The target is a bacterial DUF4442 domain-containing protein.

Target sequence: MDVMKIPFVAKVGIVRTEQGVLKLPFSASTKNHLDGIHASAQFTLAETSSGEALRLLFPELVGKVVPVLRESQIKFKKPATTAISAFPTVSEDAVSKFREQFEKKRRSSISVAVEIRDCDGAIISVGTFEWFVQAIEPGKAY

Starting antibody Fv, with the heavy chain (HC) and light chain (LC) each numbered sequentially: VH: QITLKESGPTLVKPTQTLTLTCTVSGFYFLYVRDHWIRQPPGKALEWLGVIWFNGDKNYNAAFMSRLTITKDNSKNQVVLTMNNMDPVDTATYYCARGDDDKNYFDYWGQGTLVTVSS VL: DIQMTQSPSSLSASVGDRVTITCKASQDISYKLAWYQQKPGKAPKLLIYDAYKLQTGVPDRFSGSGYGTDFTFTISSLQPEDIATYFCQQYITLPLTFGQGTKLEIK

This is the structural model for those sequences.
């Protein structure tokens, strides 16, 4: 599933740059009470980016799995006063463990780390997102 | 902690095609830029080109007719192919990584010597 | 293409000396300039980015300044381990271009 087609992602105003980075422009509709980007909009950007990272790392699974967010943590370090962008990372060990377990059980979990940075490259927030991914079974509601 | 490592070293005959693979270990950074840069013996560094994670590329015009850079994000690998090698292409070849849409390099491979000789 | 010109091309100095290297861009690059150290047989190491910002783990005897076309790199008190070639690099536009380098030796 293309994350840009998720209605809430579109509502928050997240865009994909030509180079593929997910970005949230600075706009009035996502401001908090301190004229910075609301924490929930930052969370949505980070979560969306973590889901997109799974698509990029496991292109062979696209259309064959149901990913569901199971757990997350986010830490807000600095006010977000410019447009912000998301930068996901996944350890090599996490990818290897995911592939091994998914091959055996057709389901597995994987954690994605995300840094949110402003237009100057400063770290605004950091988060971790644990996804549960399972193979699609015909006729099953998820 | 990531590590970049170029394949090689390589001896290539004039007119042959060079293929180098840069393997990134440790972490998958999904929105980085990977570059190839070479340094002829005793000379300045020369930028060859860049590839984004999405496969978009930009090549130095001096090399673009014979240069191809590809990337396999699932293997964390970047491949340089350079056709029609000439003795003047003898150099140490580096892969390097710019982070966060930046085009300066905080991560470099150790470099690999490519010698073009009959 | 933006040409980067370094001065001097080589330099001898004594331990403890203040060392200054300049880099000139053929057109305005704002502060989009990096400085690298390269020891023989090794890959370049990033010292300074955005003309003046010190990379993590780099000793504070290294500094940089400048804006536009004229940039300066300084070692406040030269140490024996600072023997290397130093390069500037612009990154405002592609193709990325490097200075020809300054070879630094101890007297």
């Amino acid at each position: 599933m293309d994350v840009m087609k998720i209605p809430f992602v579109a509502k928050v105003g997240i865009v994909r740059t030509e180079q593929g980075v997910l970005k949230l422009p600075f706009s009035a509709s996502t401001k908090n009470h301190l004229d910075g980007i609301h924490a929930s909009a930052q969370f949505t950007l980070a979560e969306t980016s973590s889901g997109e990272a799974l698509r990029l790392l496991f292109p062979e699974l696209v259309g064959k799995v149901v990913p569901v967010l199971r757990e997350s943590q986010i830490k807000f370090k600095k006010p977000a006063t410019t447009a912000i962008s998301a930068f996901p990372t996944v350890s090599e060990d996490a990818v290897s463990k995911f592939r091994e377990q998914f091959e055996k059980k057709r389901r597995s979990s994987i954690s994605v780390a995300v840094e949110i940075r402003d237009c100057d490259g400063a770290i605004i927030s950091v988060g971790t997102f644990e996804w549960f991914v399972q193979a699609i079974e015909p006729g099953k509601a998820y | 902690q990531i590590t970049l490592k170029e394949s090689g070293p390589t001896l290539v005959k004039p007119t042959q095609t060079l293929t180098l693979t840069c393997t990134v270990s440790g972490f998958y950074f999904l929105y980085v830029r990977d570059h190839w840069i070479r340094q002829p013996p005793g000379k300045a560094l020369e930028w060859l080109g860049v590839i984004w994670f999405n496969g978009d590329k930009n090549y130095n015009a001096a090399f673009m007719s014979r240069l191809t850079i590809t990337k396999d994000n699932s293997k964390n690998q970047v491949v340089l192919t350079m056709n029609n090698m000439d003795p003047v292409d003898t150099a140490t070849y580096y892969c390097a990584r710019g982070d966060d849409d930046k085009n300066y390099f905080d991560y470099w491979g150790q470099g690999t010597l490519v010698t073009v000789s009959s | 293409d933006i040409q980067m010109t370094q001065s001097p091309s080589s330099l001898s100095a004594s331990v403890g000396d203040r060392v200054t290297i300049t880099c000139k861009a053929s057109q305005d690059i704002s502060y989009k300039l990096a400085w690298y150290q390269q020891k023989p047989g090794k890959a370049p190491k990033l010292l300074i980015y955005d003309a003046y910002k010190l990379q993590t783990g780099v000793p504070d005897r290294f500094s940089g300044s400048g804006y536009g076309t004229d940039f300066t790199f300084t070692i406040s008190s030269l140490q024996p381990e600072d023997i290397a070639t130093y390069f500037c690099q612009q990154y405002i536009t592609l193709p990325l271009t490097f200075g020809q380098g300054t070879k630094l030796e101890i007297k």

All structures and outcomes described here are computed predictions, not measurements.

## HC leucine 30 to phenylalanine

The first variant changes HC leucine 30, in CDR-H1, to phenylalanine, and predicted binding is improved. The leucine lies against target Ala53, Leu57 and Pro88, and its backbone forms a hydrogen bond with that of Pro88. Phenylalanine loses this bond but keeps the packing and also reaches target Leu56. The larger ring probably fills this hydrophobic patch more completely. The change is carried forward.

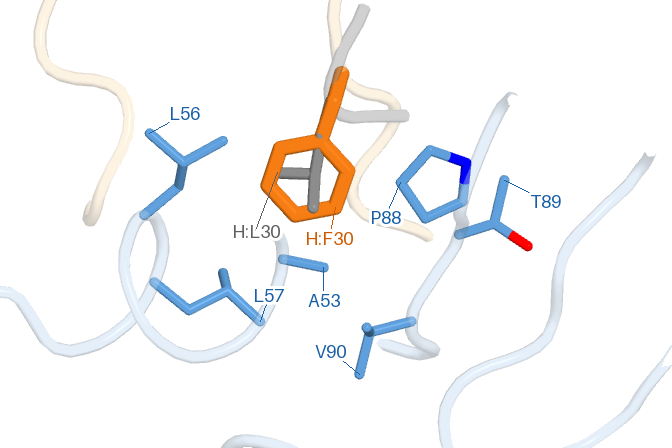
HC leucine 30 to phenylalanine, with the old side chain in gray, the new one in orange, and target residues including Ala53, Leu56, Leu57 and Pro88 in blue. Throughout, dashed lines are the polar contacts of just the one model drawn; the text goes by what most predictions agree on, which may be fewer bonds.

## HC lysine 102 to arginine

Changing HC lysine 102 to arginine in CDR-H3 leaves predicted binding essentially unchanged. Neither side chain makes a lasting contact with the target, so exchanging one positive residue for another appears to matter little here. Lysine stays.

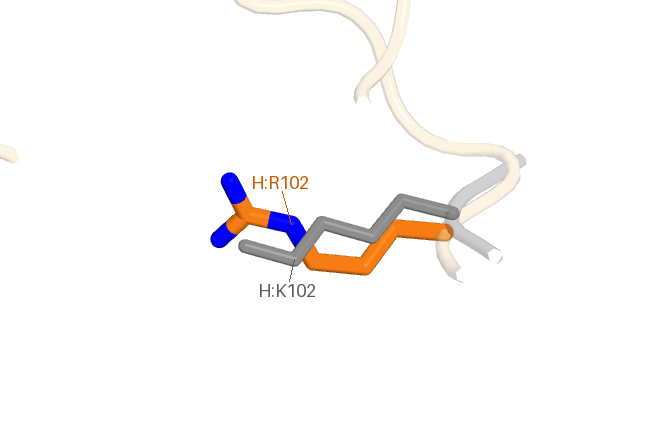
HC lysine 102 to arginine, with no target residue near enough to be drawn.

## HC tyrosine 31 to leucine

With HC tyrosine 31 changed to leucine in CDR-H1, the variant scores far below the best design so far. The tyrosine rests against target Gly20, Val21, Phe87 and Pro88 and forms a hydrogen bond to the Gly20 backbone. The leucine variant cannot be placed reliably on the target, so its contacts are unknown. Leucine is hydrophobic but lacks the flat ring and hydroxyl, which suggests that hydrophobicity alone is insufficient at this position. The change is discarded.

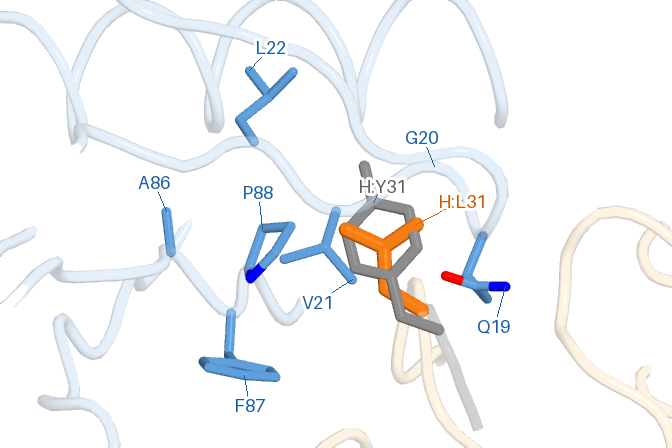
HC tyrosine 31 to leucine, near target Gly20, Val21, Phe87 and Pro88.

## HC phenylalanine 29 to valine and tyrosine 31 to asparagine

This variant combines two CDR-H1 changes, HC phenylalanine 29 to valine and HC tyrosine 31 to asparagine, and the modelled interaction gets much weaker. Both remove a ring from the interface, since HC Phe29 lies against target Thr89 and HC Tyr31 covers the patch around target Val21 and Phe87. No dependable binding geometry emerges for the variant. Losing the tyrosine could suffice to explain the result, given the preceding variant, but the two effects cannot be separated. Neither change is kept.

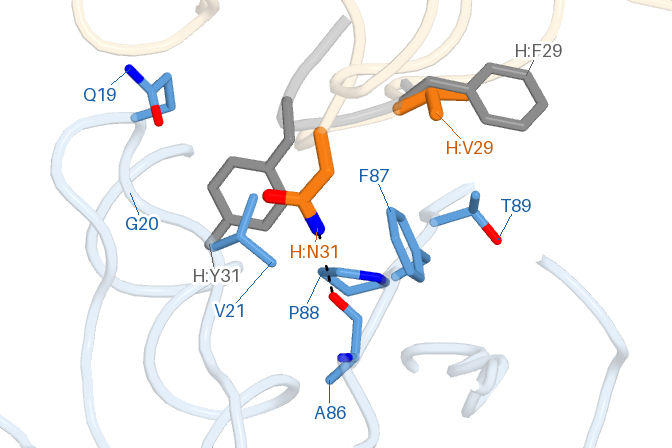
HC phenylalanine 29 to valine and tyrosine 31 to asparagine, with target Gly20, Val21, Phe87, Pro88 and Thr89.

## HC tyrosine 31 to serine

When HC tyrosine 31 is changed to serine, predicted binding is sharply reduced. The placement of the antibody is again too uncertain for contacts to be read. Serine keeps a hydroxyl but is too short to span the surface from target Gly20 to Pro88, so the ring's reach and packing seem to be what is missing. Tyrosine remains in place.

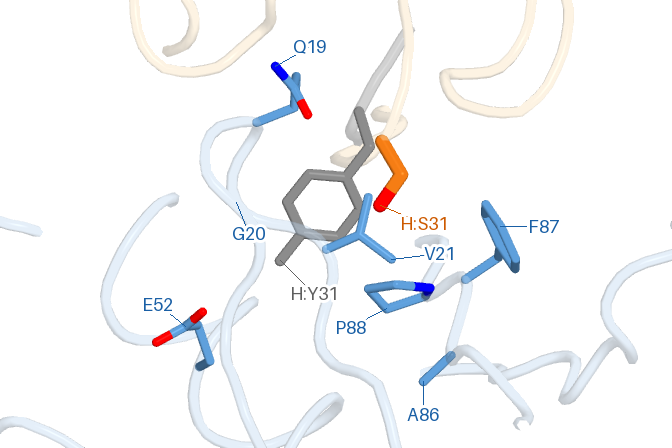
HC tyrosine 31 to serine, beside target Gly20, Val21, Phe87 and Pro88.

## HC phenylalanine 29 to methionine and tryptophan 52 to leucine

Here HC phenylalanine 29 is changed to methionine in CDR-H1 and HC tryptophan 52 to leucine in CDR-H2, and the modelled interaction gets stronger. Where the phenylalanine sits against target Thr89, methionine only brushes Pro88 and Thr89. At HC position 52, both the old and the new side chain merely graze target Gln19. These contacts do not explain the gain, and neither change can be credited alone. Both are carried forward.

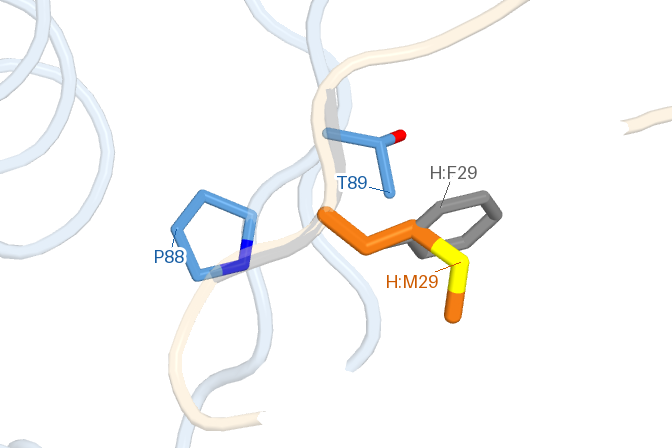
HC phenylalanine 29 to methionine, with target Pro88 and Thr89.

## HC aspartate 99 to leucine

A variant changing HC aspartate 99 to leucine, in CDR-H3, scores above the best design so far. The aspartate forms a salt bridge with target Arg117, whereas leucine has no persistent target contact, so the contacts offer no reason for the improvement. In general, a salt bridge can contribute little once the cost of stripping water from its charges is paid, and that may apply here. Leucine is adopted.

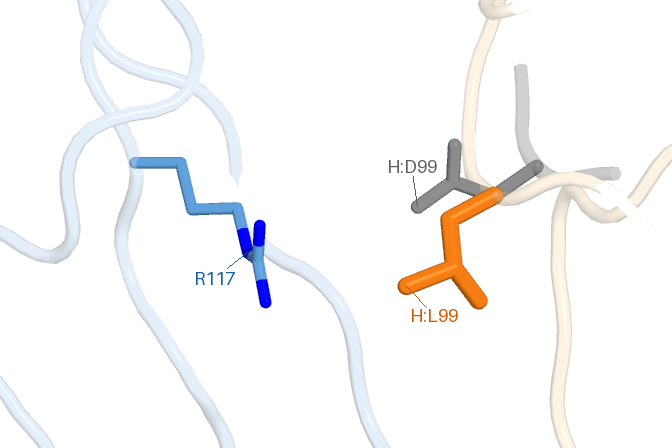
HC aspartate 99 to leucine, with target Arg117.

## HC phenylalanine 27 to tryptophan and phenylalanine 30 to leucine

Changing HC phenylalanine 27 to tryptophan together with HC phenylalanine 30 to leucine, both in CDR-H1, greatly reduces predicted binding. Tryptophan extends the contact at HC position 27 from target Ser91 to Thr89 and Val90 as well. Leucine recovers the backbone hydrogen bond with target Pro88 but gives up Leu56.

The return to leucine undoes the first improvement and plausibly accounts for part of the loss, although the tryptophan's share is unknown. Added contacts evidently do not guarantee a better prediction. Both phenylalanines are retained.

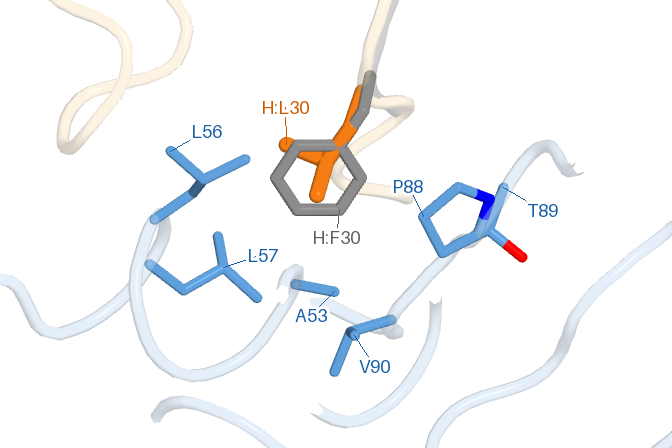
HC phenylalanine 30 to leucine, among target Ala53, Leu56, Leu57 and Pro88.

## HC tyrosine 28 to arginine

With HC tyrosine 28 changed to arginine in CDR-H1, predicted binding is about the same. Tyrosine lies against target Leu57, Glu92 and Val95, and its backbone pairs with that of target Val90. Arginine keeps the backbone bond and the Leu57 and Glu92 contacts, loses Val95, and adds a salt bridge with Glu92. Nearby, target Glu92 gains a hydrogen bond from HC Asn76 and loses one from the HC Gly26 backbone. The gains and losses appear to cancel, and tyrosine stays.

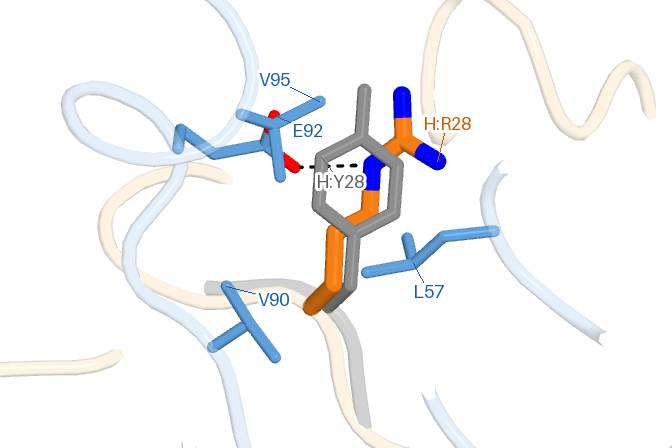
HC tyrosine 28 to arginine, with target Leu57, Val90, Glu92 and Val95.

## HC glycine 26 to arginine

Changing HC glycine 26 to arginine, at the start of CDR-H1, strengthens the modelled interaction. Both residues use their backbone to form hydrogen bonds with target Glu92, and no salt bridge appears. Further along the loop, HC Phe30 gains a contact with target Thr89. Replacing a flexible glycine may help seat the loop, or the positive charge may suit the nearby glutamate, but neither explanation is established. The arginine is carried forward.

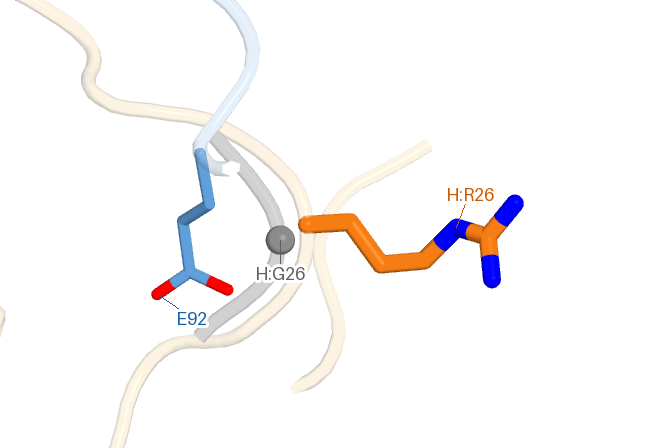
HC glycine 26 to arginine, next to target Glu92.

## HC phenylalanine 53 to leucine

The variant with HC phenylalanine 53 changed to leucine, in CDR-H2, scores far below the best design so far. Both side chains touch target Leu56, but HC Phe30 loses its contact with target Thr89. The ring may cover Leu56 more fully and help support CDR-H1, though so small a shift in contacts only partly explains so large a drop. Phenylalanine is kept.

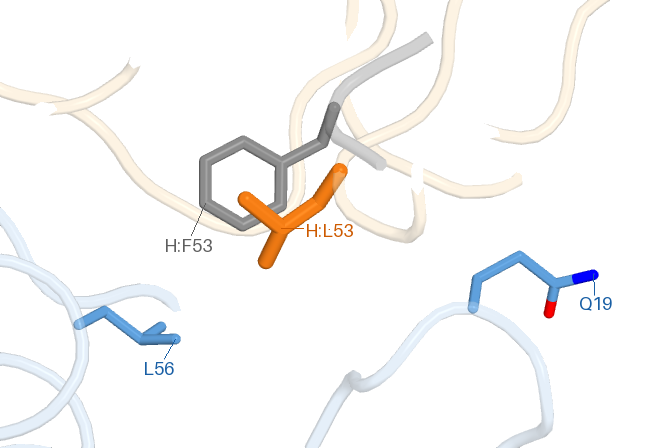
HC phenylalanine 53 to leucine, with target Gln19 and Leu56.

## HC tyrosine 28 to methionine

When HC tyrosine 28 is changed to methionine, predicted binding is reduced. The backbone bond with target Val90 survives, and HC Asn76 gains a hydrogen bond to target Glu92, but the packing against target Leu57, Glu92 and Val95 disappears. Arginine preserves much of that packing, adds a salt bridge and is tolerated, which suggests that this position needs its side chain engaged as well as its backbone. Methionine is not adopted.

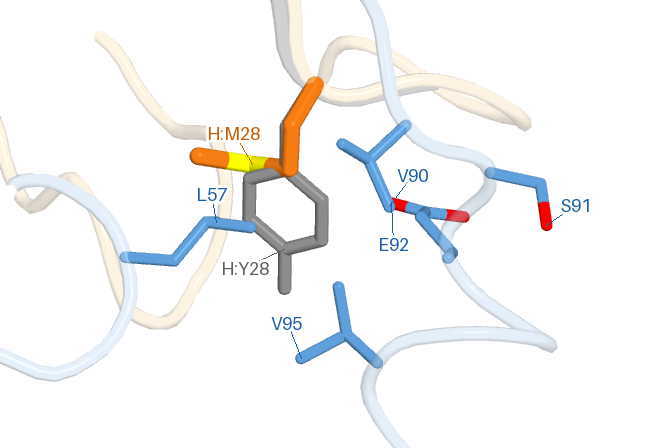
HC tyrosine 28 to methionine, near target Leu57, Val90, Glu92 and Val95.

## HC aspartate 100 to tyrosine

In CDR-H3, HC aspartate 100 is changed to tyrosine, and the modelled interaction gets weaker. In the best design so far, the aspartate rests against target Phe87. Tyrosine keeps that contact and adds both packing and a hydrogen bond with target Arg117, so the contacts alone do not account for the loss. One possibility is that a negative charge is useful near Arg117, with which this aspartate forms a salt bridge in the starting design. Aspartate stays.

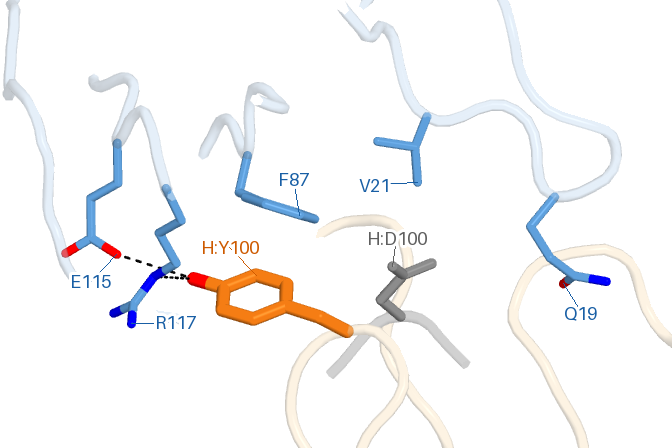
HC aspartate 100 to tyrosine, with target residues including Phe87 and Arg117.

## HC aspartate 100 to lysine

Changing HC aspartate 100 to lysine reduces predicted binding by a wide margin. Lysine still touches target Phe87 and also lies against target Arg117, bringing like charges close together. Repulsion is a likely cause and fits both variants at this position, since removing the negative charge is costly and reversing it is more so. The change is discarded.

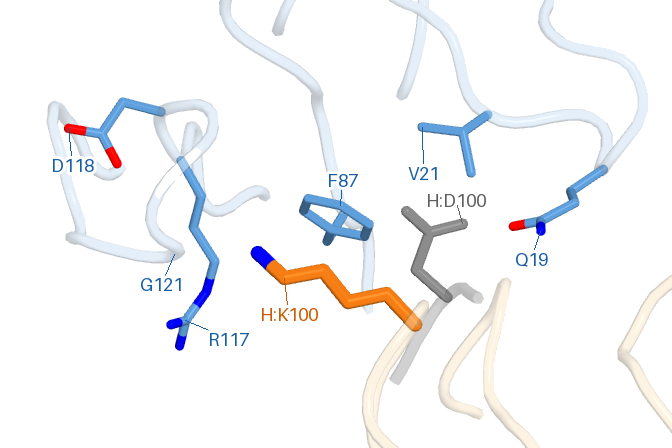
HC aspartate 100 to lysine, with target residues including Phe87, Arg117 and Asp118.

## HC tyrosine 31 to serine in a later background

HC tyrosine 31 is again changed to serine, now alongside HC Arg26, Met29, Leu52 and Leu99, and the variant scores below the best design so far. This time the contacts can be read. Serine keeps a hydrogen bond to the target Gly20 backbone and touches Val21, but loses the tyrosine's packing against target Gly20, Leu56, Phe87 and Pro88. This supports the inference that the hydrogen bond cannot stand in for the ring. The penalty is milder than before, perhaps because the intervening changes steady the rest of the interface. Tyrosine is retained.

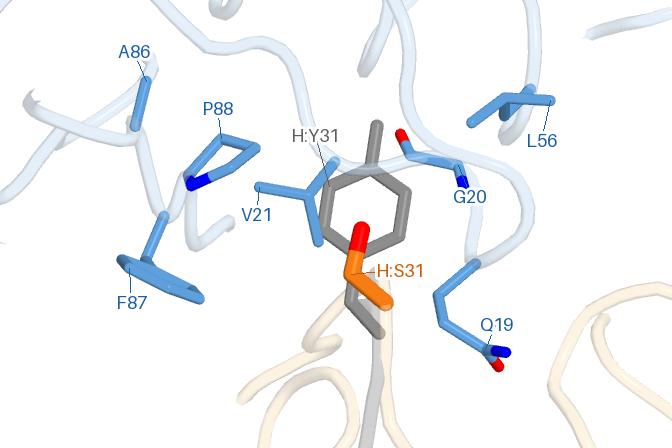
HC tyrosine 31 to serine, with target Gly20, Val21, Leu56, Phe87 and Pro88.

## HC phenylalanine 27 to tyrosine and phenylalanine 30 to serine

With HC phenylalanine 27 changed to tyrosine and HC phenylalanine 30 to serine, the modelled interaction gets much weaker. Beforehand, HC Phe27 touches target Ser91, while HC Phe30 sits among target Ala53, Leu56, Leu57, Pro88, Thr89 and Val90. The variant has no trustworthy placement on the target. A small polar serine would probably leave this largely hydrophobic site unfilled, but a contribution from the tyrosine cannot be excluded. Neither change is kept.

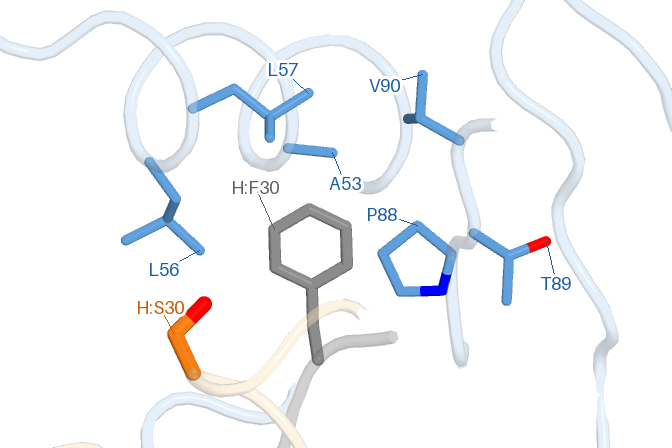
HC phenylalanine 30 to serine, with the variant superimposed on the earlier design's pose, among target Ala53, Leu56, Leu57, Pro88, Thr89 and Val90.

## The resulting design and what the target favors

The best design overall carries five HC changes: glycine 26 to arginine, phenylalanine 29 to methionine, leucine 30 to phenylalanine, tryptophan 52 to leucine and aspartate 99 to leucine. Its predicted binding is greatly improved over the start, and its interface is modelled with moderate confidence.

Final sequence: VH: QITLKESGPTLVKPTQTLTLTCTVSRFYMFYVRDHWIRQPPGKALEWLGVILFNGDKNYNAAFMSRLTITKDNSKNQVVLTMNNMDPVDTATYYCARGLDDKNYFDYWGQGTLVTVSS VL: DIQMTQSPSSLSASVGDRVTITCKASQDISYKLAWYQQKPGKAPKLLIYDAYKLQTGVPDRFSGSGYGTDFTFTISSLQPEDIATYFCQQYITLPLTFGQGTKLEIK

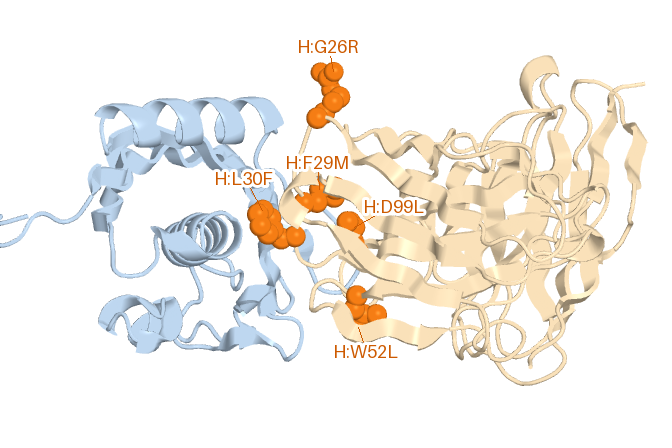
The whole final complex, with the target in pale blue, the binder in pale orange, and side chains that differ from the start as orange spheres.

The predictions favor an interface carried mainly by CDR-H1, whose backbone at HC positions 26 and 28 bonds to target Glu92 and Val90 while its rings cover the adjoining hydrophobic surface. They prefer phenylalanine at HC position 30, against target Ala53, Leu56, Leu57 and Pro88, and tyrosine at HC position 31, across target Gly20, Val21, Phe87 and Pro88. HC position 28 accepts tyrosine or arginine, both of which reach target Leu57 and Glu92, and arginine is preferred to glycine at HC position 26. HC Phe27 is never changed alone, so its requirements remain open.

Beyond that loop, the predictions favor phenylalanine at HC position 53, against target Leu56, and aspartate at HC position 100, near target Phe87 and Arg117. Leucine is preferred to aspartate at HC position 99, and HC Met29 and Leu52 are favored as a pair over the original aromatic residues. LC Lys53, in CDR-L2, forms a salt bridge with target Asp120 in the final model, but its importance is untested. The changes to avoid, by these predictions, are those that put smaller, non-aromatic side chains at HC positions 30, 31 or 53, give up the packing at HC position 28, or place a positive charge beside target Arg117.